# Designing a minibinder for a halobacterial SRPBCC family protein

The target is an SRPBCC family protein from Halobacteria, possibly a single domain of it.

Target sequence: MPQLSFDRTYDAPRAAVWAVVSDPDVYQRVAPNLDVVEVLEGTGGDTVRRCVDTDGNEWTEAATYWTDGEGFGMAVDVASSGFHRRFFSRFEGEWRLESTGDGTRVTVAFDYDTKYGPVGWLVSKVLASRAPSMVDEIFDGWATELRERAAGVA

Starting minibinder: DDDSDIELLEEVLEPGRHGNLLKYRGDMFVVQVEQKGDKLTVSVYDLDEEVQFTRVFDKNFEELTRAIARYYGRRVFRRYRRYARRHFRHRRRR

Structure prediction before any mutation:
Amino acid sequence: MPQLSFDRTYDAPRAAVWAVVSDPDVYQRVAPNLDVVEVLEGTGGDTVRRCVDTDGNEWTEAATYWTDGEGFGMAVDVASSGFHRRFFSRFEGEWRLESTGDGTRVTVAFDYDTKYGPVGWLVSKVLASRAPSMVDEIFDGWATELRERAAGVA
Amino acid sequence: DDDSDIELLEEVLEPGRHGNLLKYRGDMFVVQVEQKGDKLTVSVYDLDEEVQFTRVFDKNFEELTRAIARYYGRRVFRRYRRYARRHFRHRRRR
């Protein structure tokens, strides 16, 4: 059962980083594979959001947990997703923050189960190959947002 | 024609194992070729119909050609055959 994990440290307090990382409008702007990230209902641990990728695939996902300032998880509704249903029986993302003294480390992790043996091999290889650069773009976008918010405050 | 509708989306190459994700007429397929000894195992999965086909070939690329071409067209098979010649040990080396 493969899991991918990536991290980046920002020179910013955890509250500022949390405000950026937990913001679905920011996520929509910085994720290179997504056109839409829309909260449909709820807040925190009750959040359900709709996503549309750049290929037009649409799905919903629901919070698995939410701890203000510390992290949250999202689980894709795989059964109702035309895209995810093809490859996965489960797909979850996690965003975690931890203080590092002078800064904040953000961890983005993906945890999933694939639907078929050979499909699982292919999917895991493709994800491992593609995810690093995609996540790096997200991390870079969050860095830009943090700088812009800091400049606007100053 | 209809065979021109095949779109290769992803390709994974490893020693003895080659996989493609492709799109054909709205359906997504995984096609994998794996070498075990002198045998080539071809697996085809229609991810939208949840149907799979697996065939084992014993040094017989003609059967591989017919099976792949029948279901997915010669373009997809040419990629697999070219890959197999480079990466699968089916020549008489032993």

Every structure and binding effect described here is a computed prediction, and none has been measured.

## D48F

Problem: What happens when the binder's loop residue D48 becomes phenylalanine?

Solution: D48F is predicted to weaken binding greatly. D48 forms a salt bridge with target R86, which an uncharged ring cannot do. That loss may explain why the mutant has no reliable modelled placement. The starting design remains the current lead.

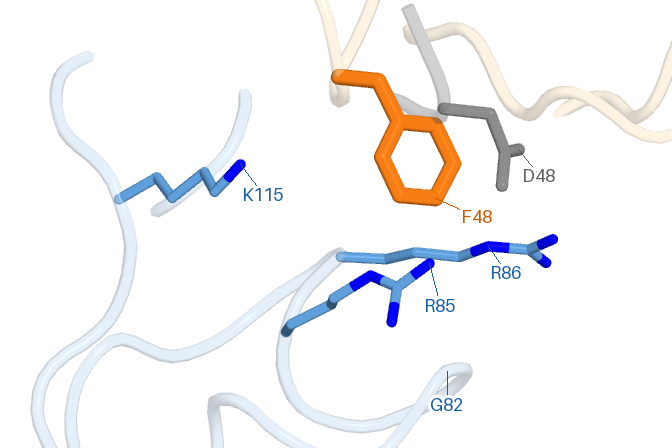
D48F near target R85, R86 and K115, with the old side chain gray, the new one orange and target residues blue. Only one of the repeated predictions is pictured each time, with dashes for its possible hydrogen bonds; the description keeps to bonds found in a majority of the models.

## L47S

Problem: How does serine fare in place of the neighboring L47?

Solution: The mutant is expected to be a much weaker binder. L47 nestles among target R86, F87, Y116 and V119, while the serine version yields no dependable complex. A small polar side chain probably leaves this largely hydrophobic patch uncovered.

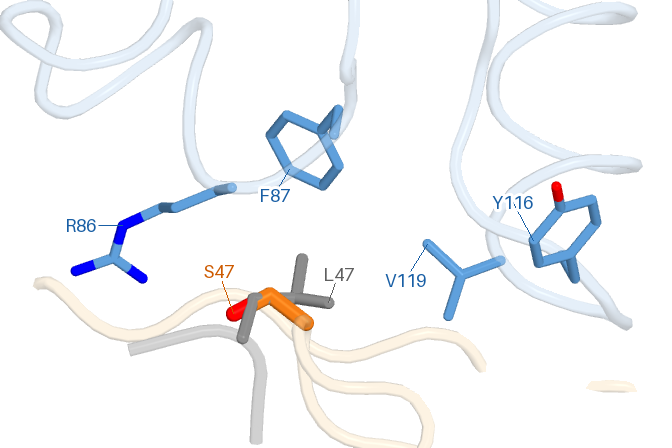
L47S with target R86, F87, Y116 and V119.

## Y45N

Problem: What does Y45N do in the binder's fourth strand?

Solution: Predicted binding is about unchanged. Tyrosine touches target P118 and V119, and asparagine reaches only V119, so the ring seems dispensable in this design. The current lead keeps Y45.

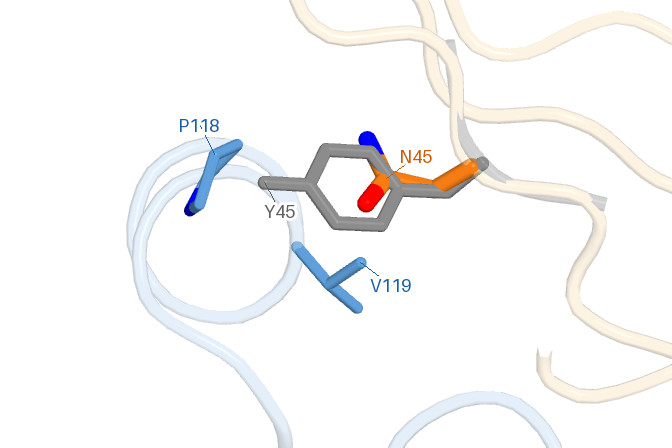
Y45N beside target P118 and V119.

## E14S

Problem: How does the design respond to E14S in its first strand?

Solution: E14S is predicted to diminish binding. E14 lies against target W121, hydrogen-bonds to it and forms a salt bridge with target K125. Serine only grazes W121, and binder Q32 loses that tryptophan too. Losing the acidic group is a plausible cause, and the mutation is dropped.

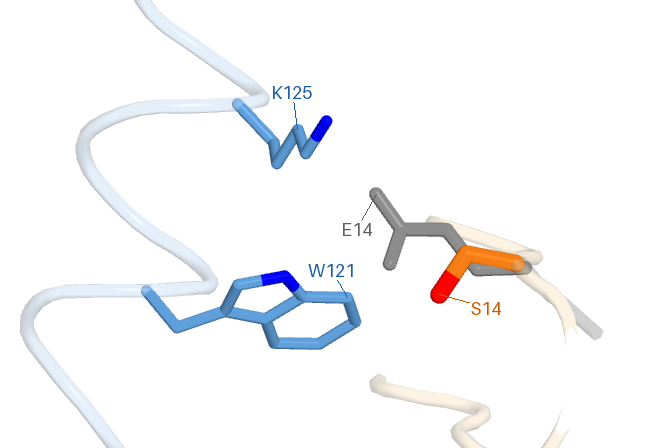
E14S with target W121 and K125.

## E10Q

Problem: What follows from swapping acid for amide with E10Q?

Solution: The mutant is less likely to bind, by the model. Both residues touch target V126, but the salt bridge to target R130 becomes a hydrogen bond. Although binder Y45 gains contact with target Y116, the charge pair appears to be worth more. E10 stays.

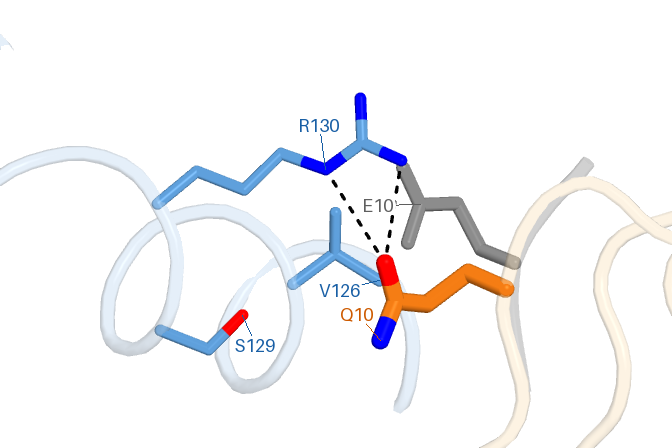
E10Q near target V126, S129 and R130.

## V12Q

Problem: How does glutamine compare with the first strand's V12?

Solution: V12Q is predicted to weaken binding sharply. Valine sits against W121, L122 and K125 on a target helix. The mutant cannot be positioned with confidence, perhaps because a longer, polar side chain suits this greasy spot poorly.

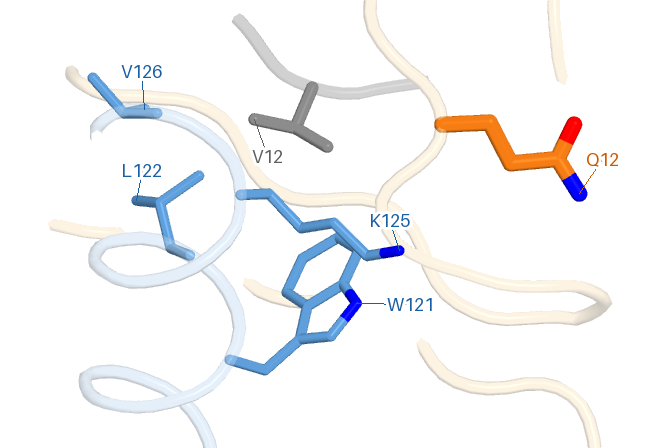
V12Q laid onto the earlier design's pose, with target W121, L122, K125 and V126.

## Q32H

Problem: What is the effect of Q32H in the third strand?

Solution: Q32H is predicted to boost binding greatly. Glutamine touches target W121, and histidine reaches P118 as well. Its flat ring may fit well against the proline and tryptophan rings. Elsewhere, binder Y45 gains target Y116, and binder D48 settles against target R86. This mutant becomes the current lead.

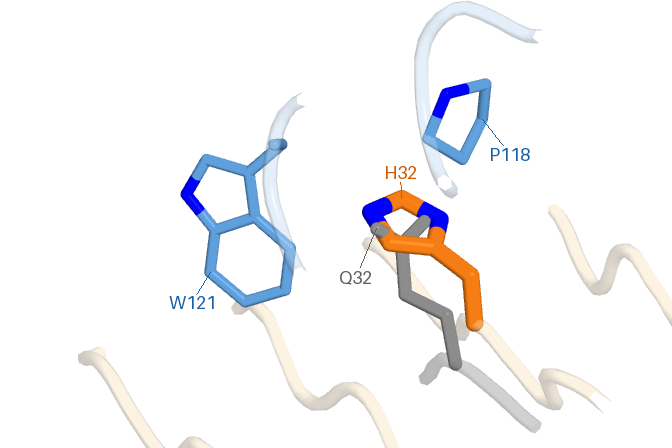
Q32H with target P118 and W121.

## L21R

Problem: With H32 in place, what does L21R do in the second strand?

Solution: A much weaker binder is expected. L21 rests against target F87, and with arginine no trustworthy arrangement emerges. Placing a long, charged side chain on this hydrophobic surface is probably costly. The current lead is unchanged.

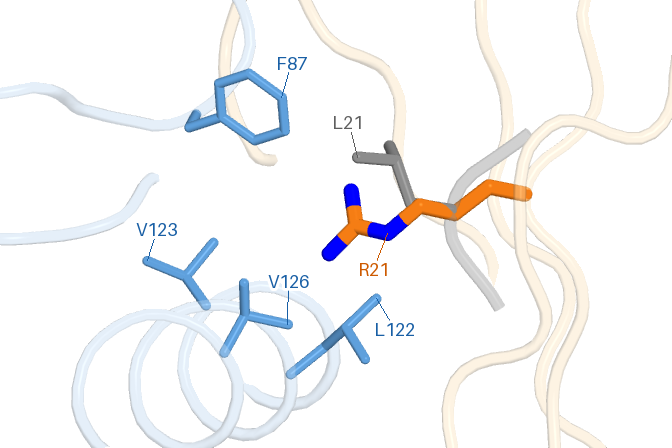
L21R laid onto the earlier design's pose, with target F87, L122, V123 and V126.

## D48E

Problem: What comes of lengthening the loop's acid with D48E?

Solution: D48E is predicted to weaken binding. Glutamate keeps the salt bridge to target R86 but loses aspartate's close packing against it, while binder L47 picks up target V119. Taken with D48F, this suggests that both charge and short length matter. D48 is retained.

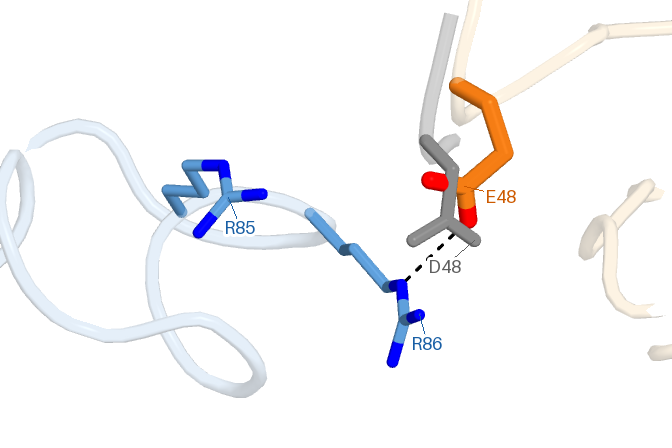
D48E beside target R85 and R86.

## R17I

Problem: How does R17I in the second strand affect the design?

Solution: By the model, this mutant is less likely to bind, and it is set aside. Both side chains touch target W121, so the contacts do not explain the difference. Arginine can interact favorably with an aromatic ring through its charge, but that is only a possibility here.

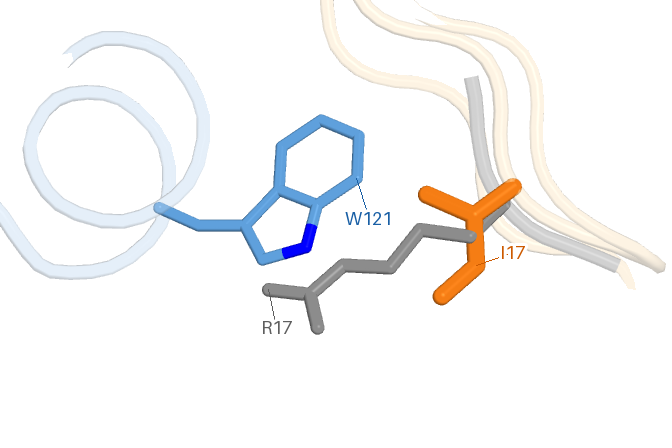
R17I next to target W121.

## M28R

Problem: What if the third strand's M28 becomes arginine?

Solution: M28R is predicted to diminish binding severely. Methionine lies against target R86 and F87. Arginine loses F87 and brings a positive charge close to R86. The binder shifts, and its L47 loses R86, which is consistent with charge repulsion. M28 stays.

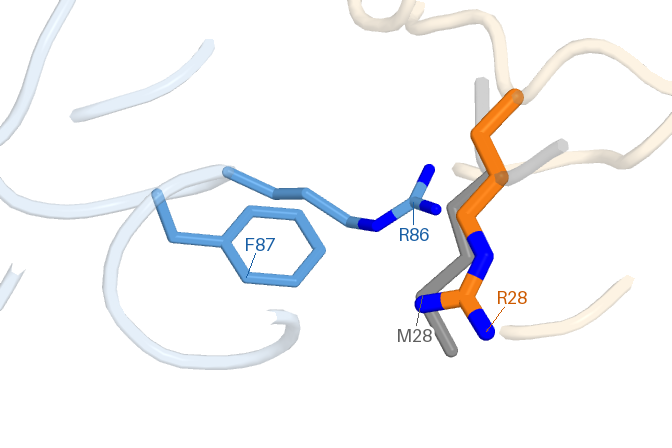
M28R with target R86 and F87.

## H32N

Problem: How does asparagine compare with histidine at binder position 32?

Solution: The H32N mutant is expected to be a weaker binder. Asparagine keeps target P118 but loses W121, and binder D48 no longer lies snugly against target R86. Of the residues tried here, only histidine spans both P118 and W121, which may be its advantage. The current lead keeps it.

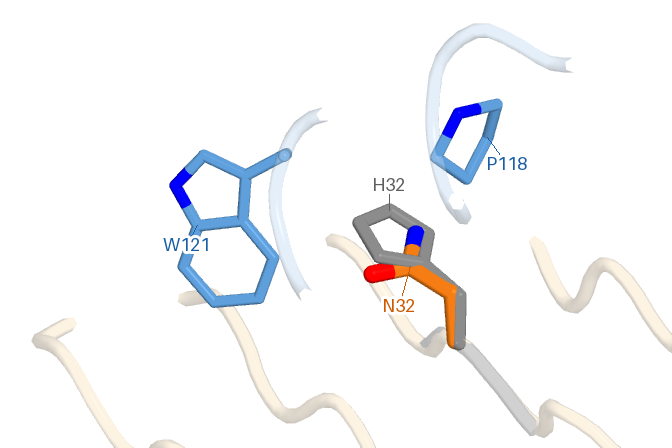
H32N with target P118 and W121.

## L47I

Problem: What does moving a side-chain branch with L47I do?

Solution: L47I is predicted to weaken binding greatly. In the current lead, leucine touches target R86, F87 and Y116, and isoleucine trades Y116 for V119. Binder Y45 also loses target Y116, and binder D48 loses its packing against target R86. Alongside L47S, this suggests that the loop needs leucine's shape as well as its hydrophobicity, so L47 stays.

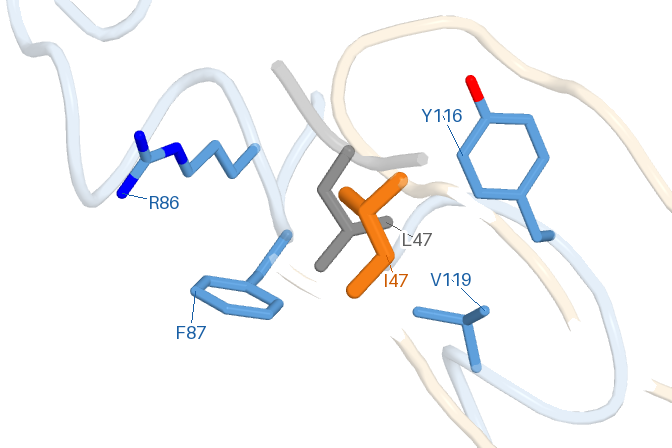
L47I among target R86, F87, Y116 and V119.

## V12L

Problem: What is the result of enlarging V12 to leucine?

Solution: The model makes this mutant less likely to bind. Leucine touches the same target W121, L122 and K125, so the contacts offer no clear reason. Since glutamine also fares poorly, compact valine may simply fit the space or the strand best. It is retained.

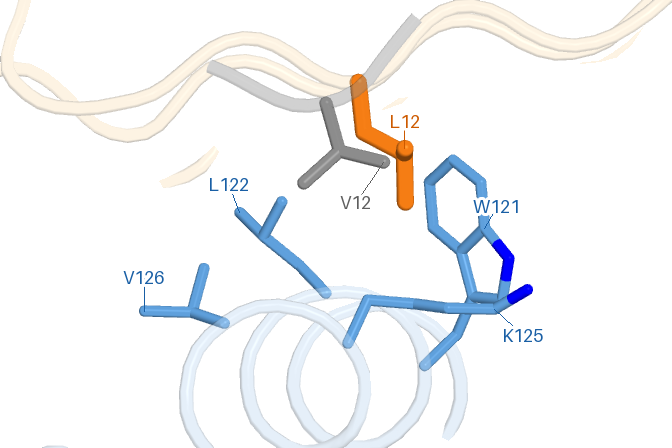
V12L with target W121, L122, K125 and V126.

## V30I

Problem: How does an extra carbon from V30I affect the third strand?

Solution: V30I is predicted to diminish binding. Both residues meet target V119 and L122, leaving the difference unexplained by contacts, though mild crowding is conceivable. The current lead keeps V30.

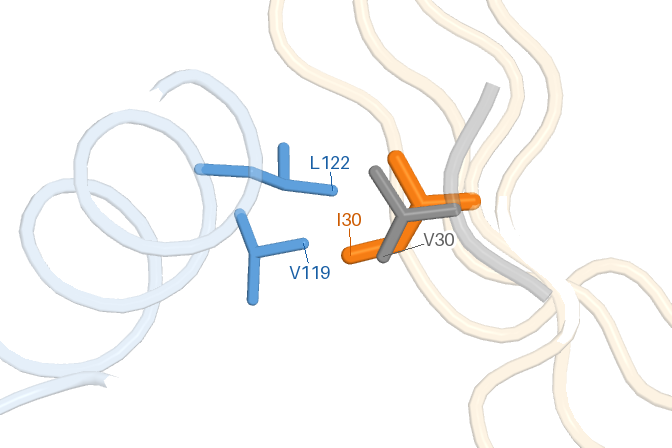
V30I against target V119 and L122.

## E63H

Problem: What happens with E63H in a binder loop?

Solution: This mutant is expected to be a stronger binder. Neither residue makes lasting contact with the target, and the only change at the interface is that binder L47 loses target Y116. The contacts do not account for the gain, which may be an indirect effect of charge or loop shape. Q32H/E63H becomes the current lead.

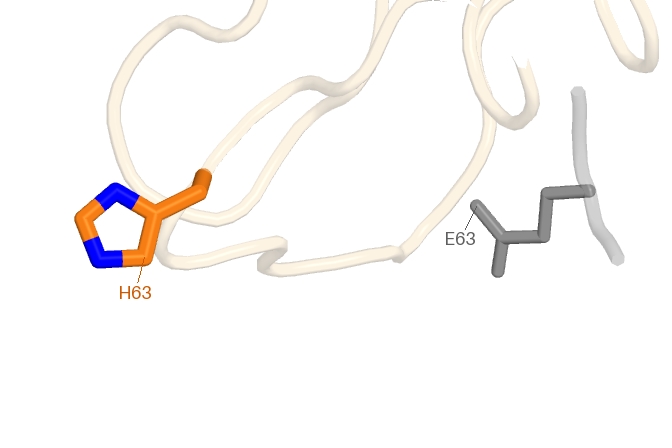
E63H with the old binder laid onto the new pose, and no target residue close enough to be drawn.

## E14D

Problem: What does shortening E14 to aspartate do?

Solution: Predicted binding stays about the same. Aspartate keeps the contact with target W121 and the salt bridge to target K125, and it adds a hydrogen bond to W121 that the current lead lacks. Taken with E14S, this suggests that the acid matters more than its length. E14 is kept.

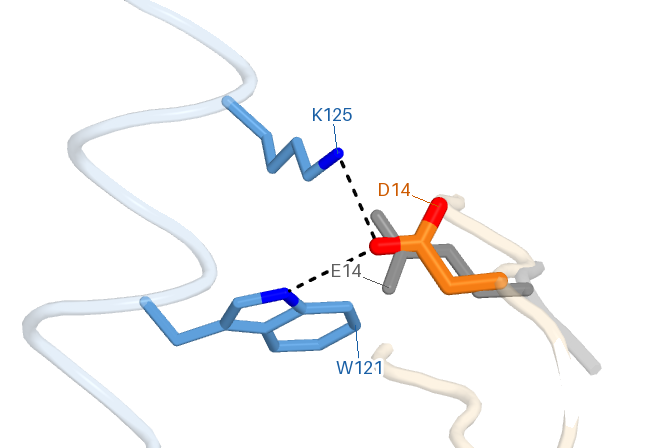
E14D with target W121 and K125.

## The final design

The best design overall is Q32H/E63H. It is expected to be a much stronger binder than the starting design, and its interface is modelled with confidence.

Final sequence: DDDSDIELLEEVLEPGRHGNLLKYRGDMFVVHVEQKGDKLTVSVYDLDEEVQFTRVFDKNFEHLTRAIARYYGRRVFRRYRRYARRHFRHRRRR

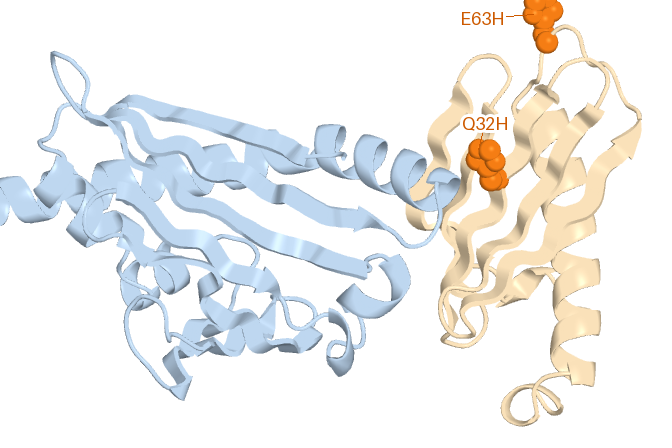
The whole final complex, with the target pale blue, the binder pale orange and the Q32H and E63H side chains as orange spheres.

## What this target wants from a binder

The predictions favor a closely fitted hydrophobic center. Binder V12 and V30 meet the target helix bearing V119, W121 and L122, while binder L21, M28 and L47 cover target F87. Histidine is the preferred residue tried at binder position 32, where it spans target P118 and W121, and arginine is preferred to isoleucine at 17.

Around this center, the predictions favor acids facing the target's positive charges. Binder E10 pairs with target R130, either E14 or D14 with target K125, and the short D48 with target R86. Binder E50 pairs with target K115 but is untested. Binder position 45 tolerates asparagine in the starting design, and H63 is favored for reasons the contacts do not reveal.

The changes to avoid, by the model, are removing the acids at binder positions 10, 14 and 48, introducing polar or charged residues at 12, 21 or 47, and placing a positive charge at 28 beside target R86. Even the conservative V12L, V30I, L47I and D48E are predicted to weaken binding, so size and shape appear to matter alongside chemistry.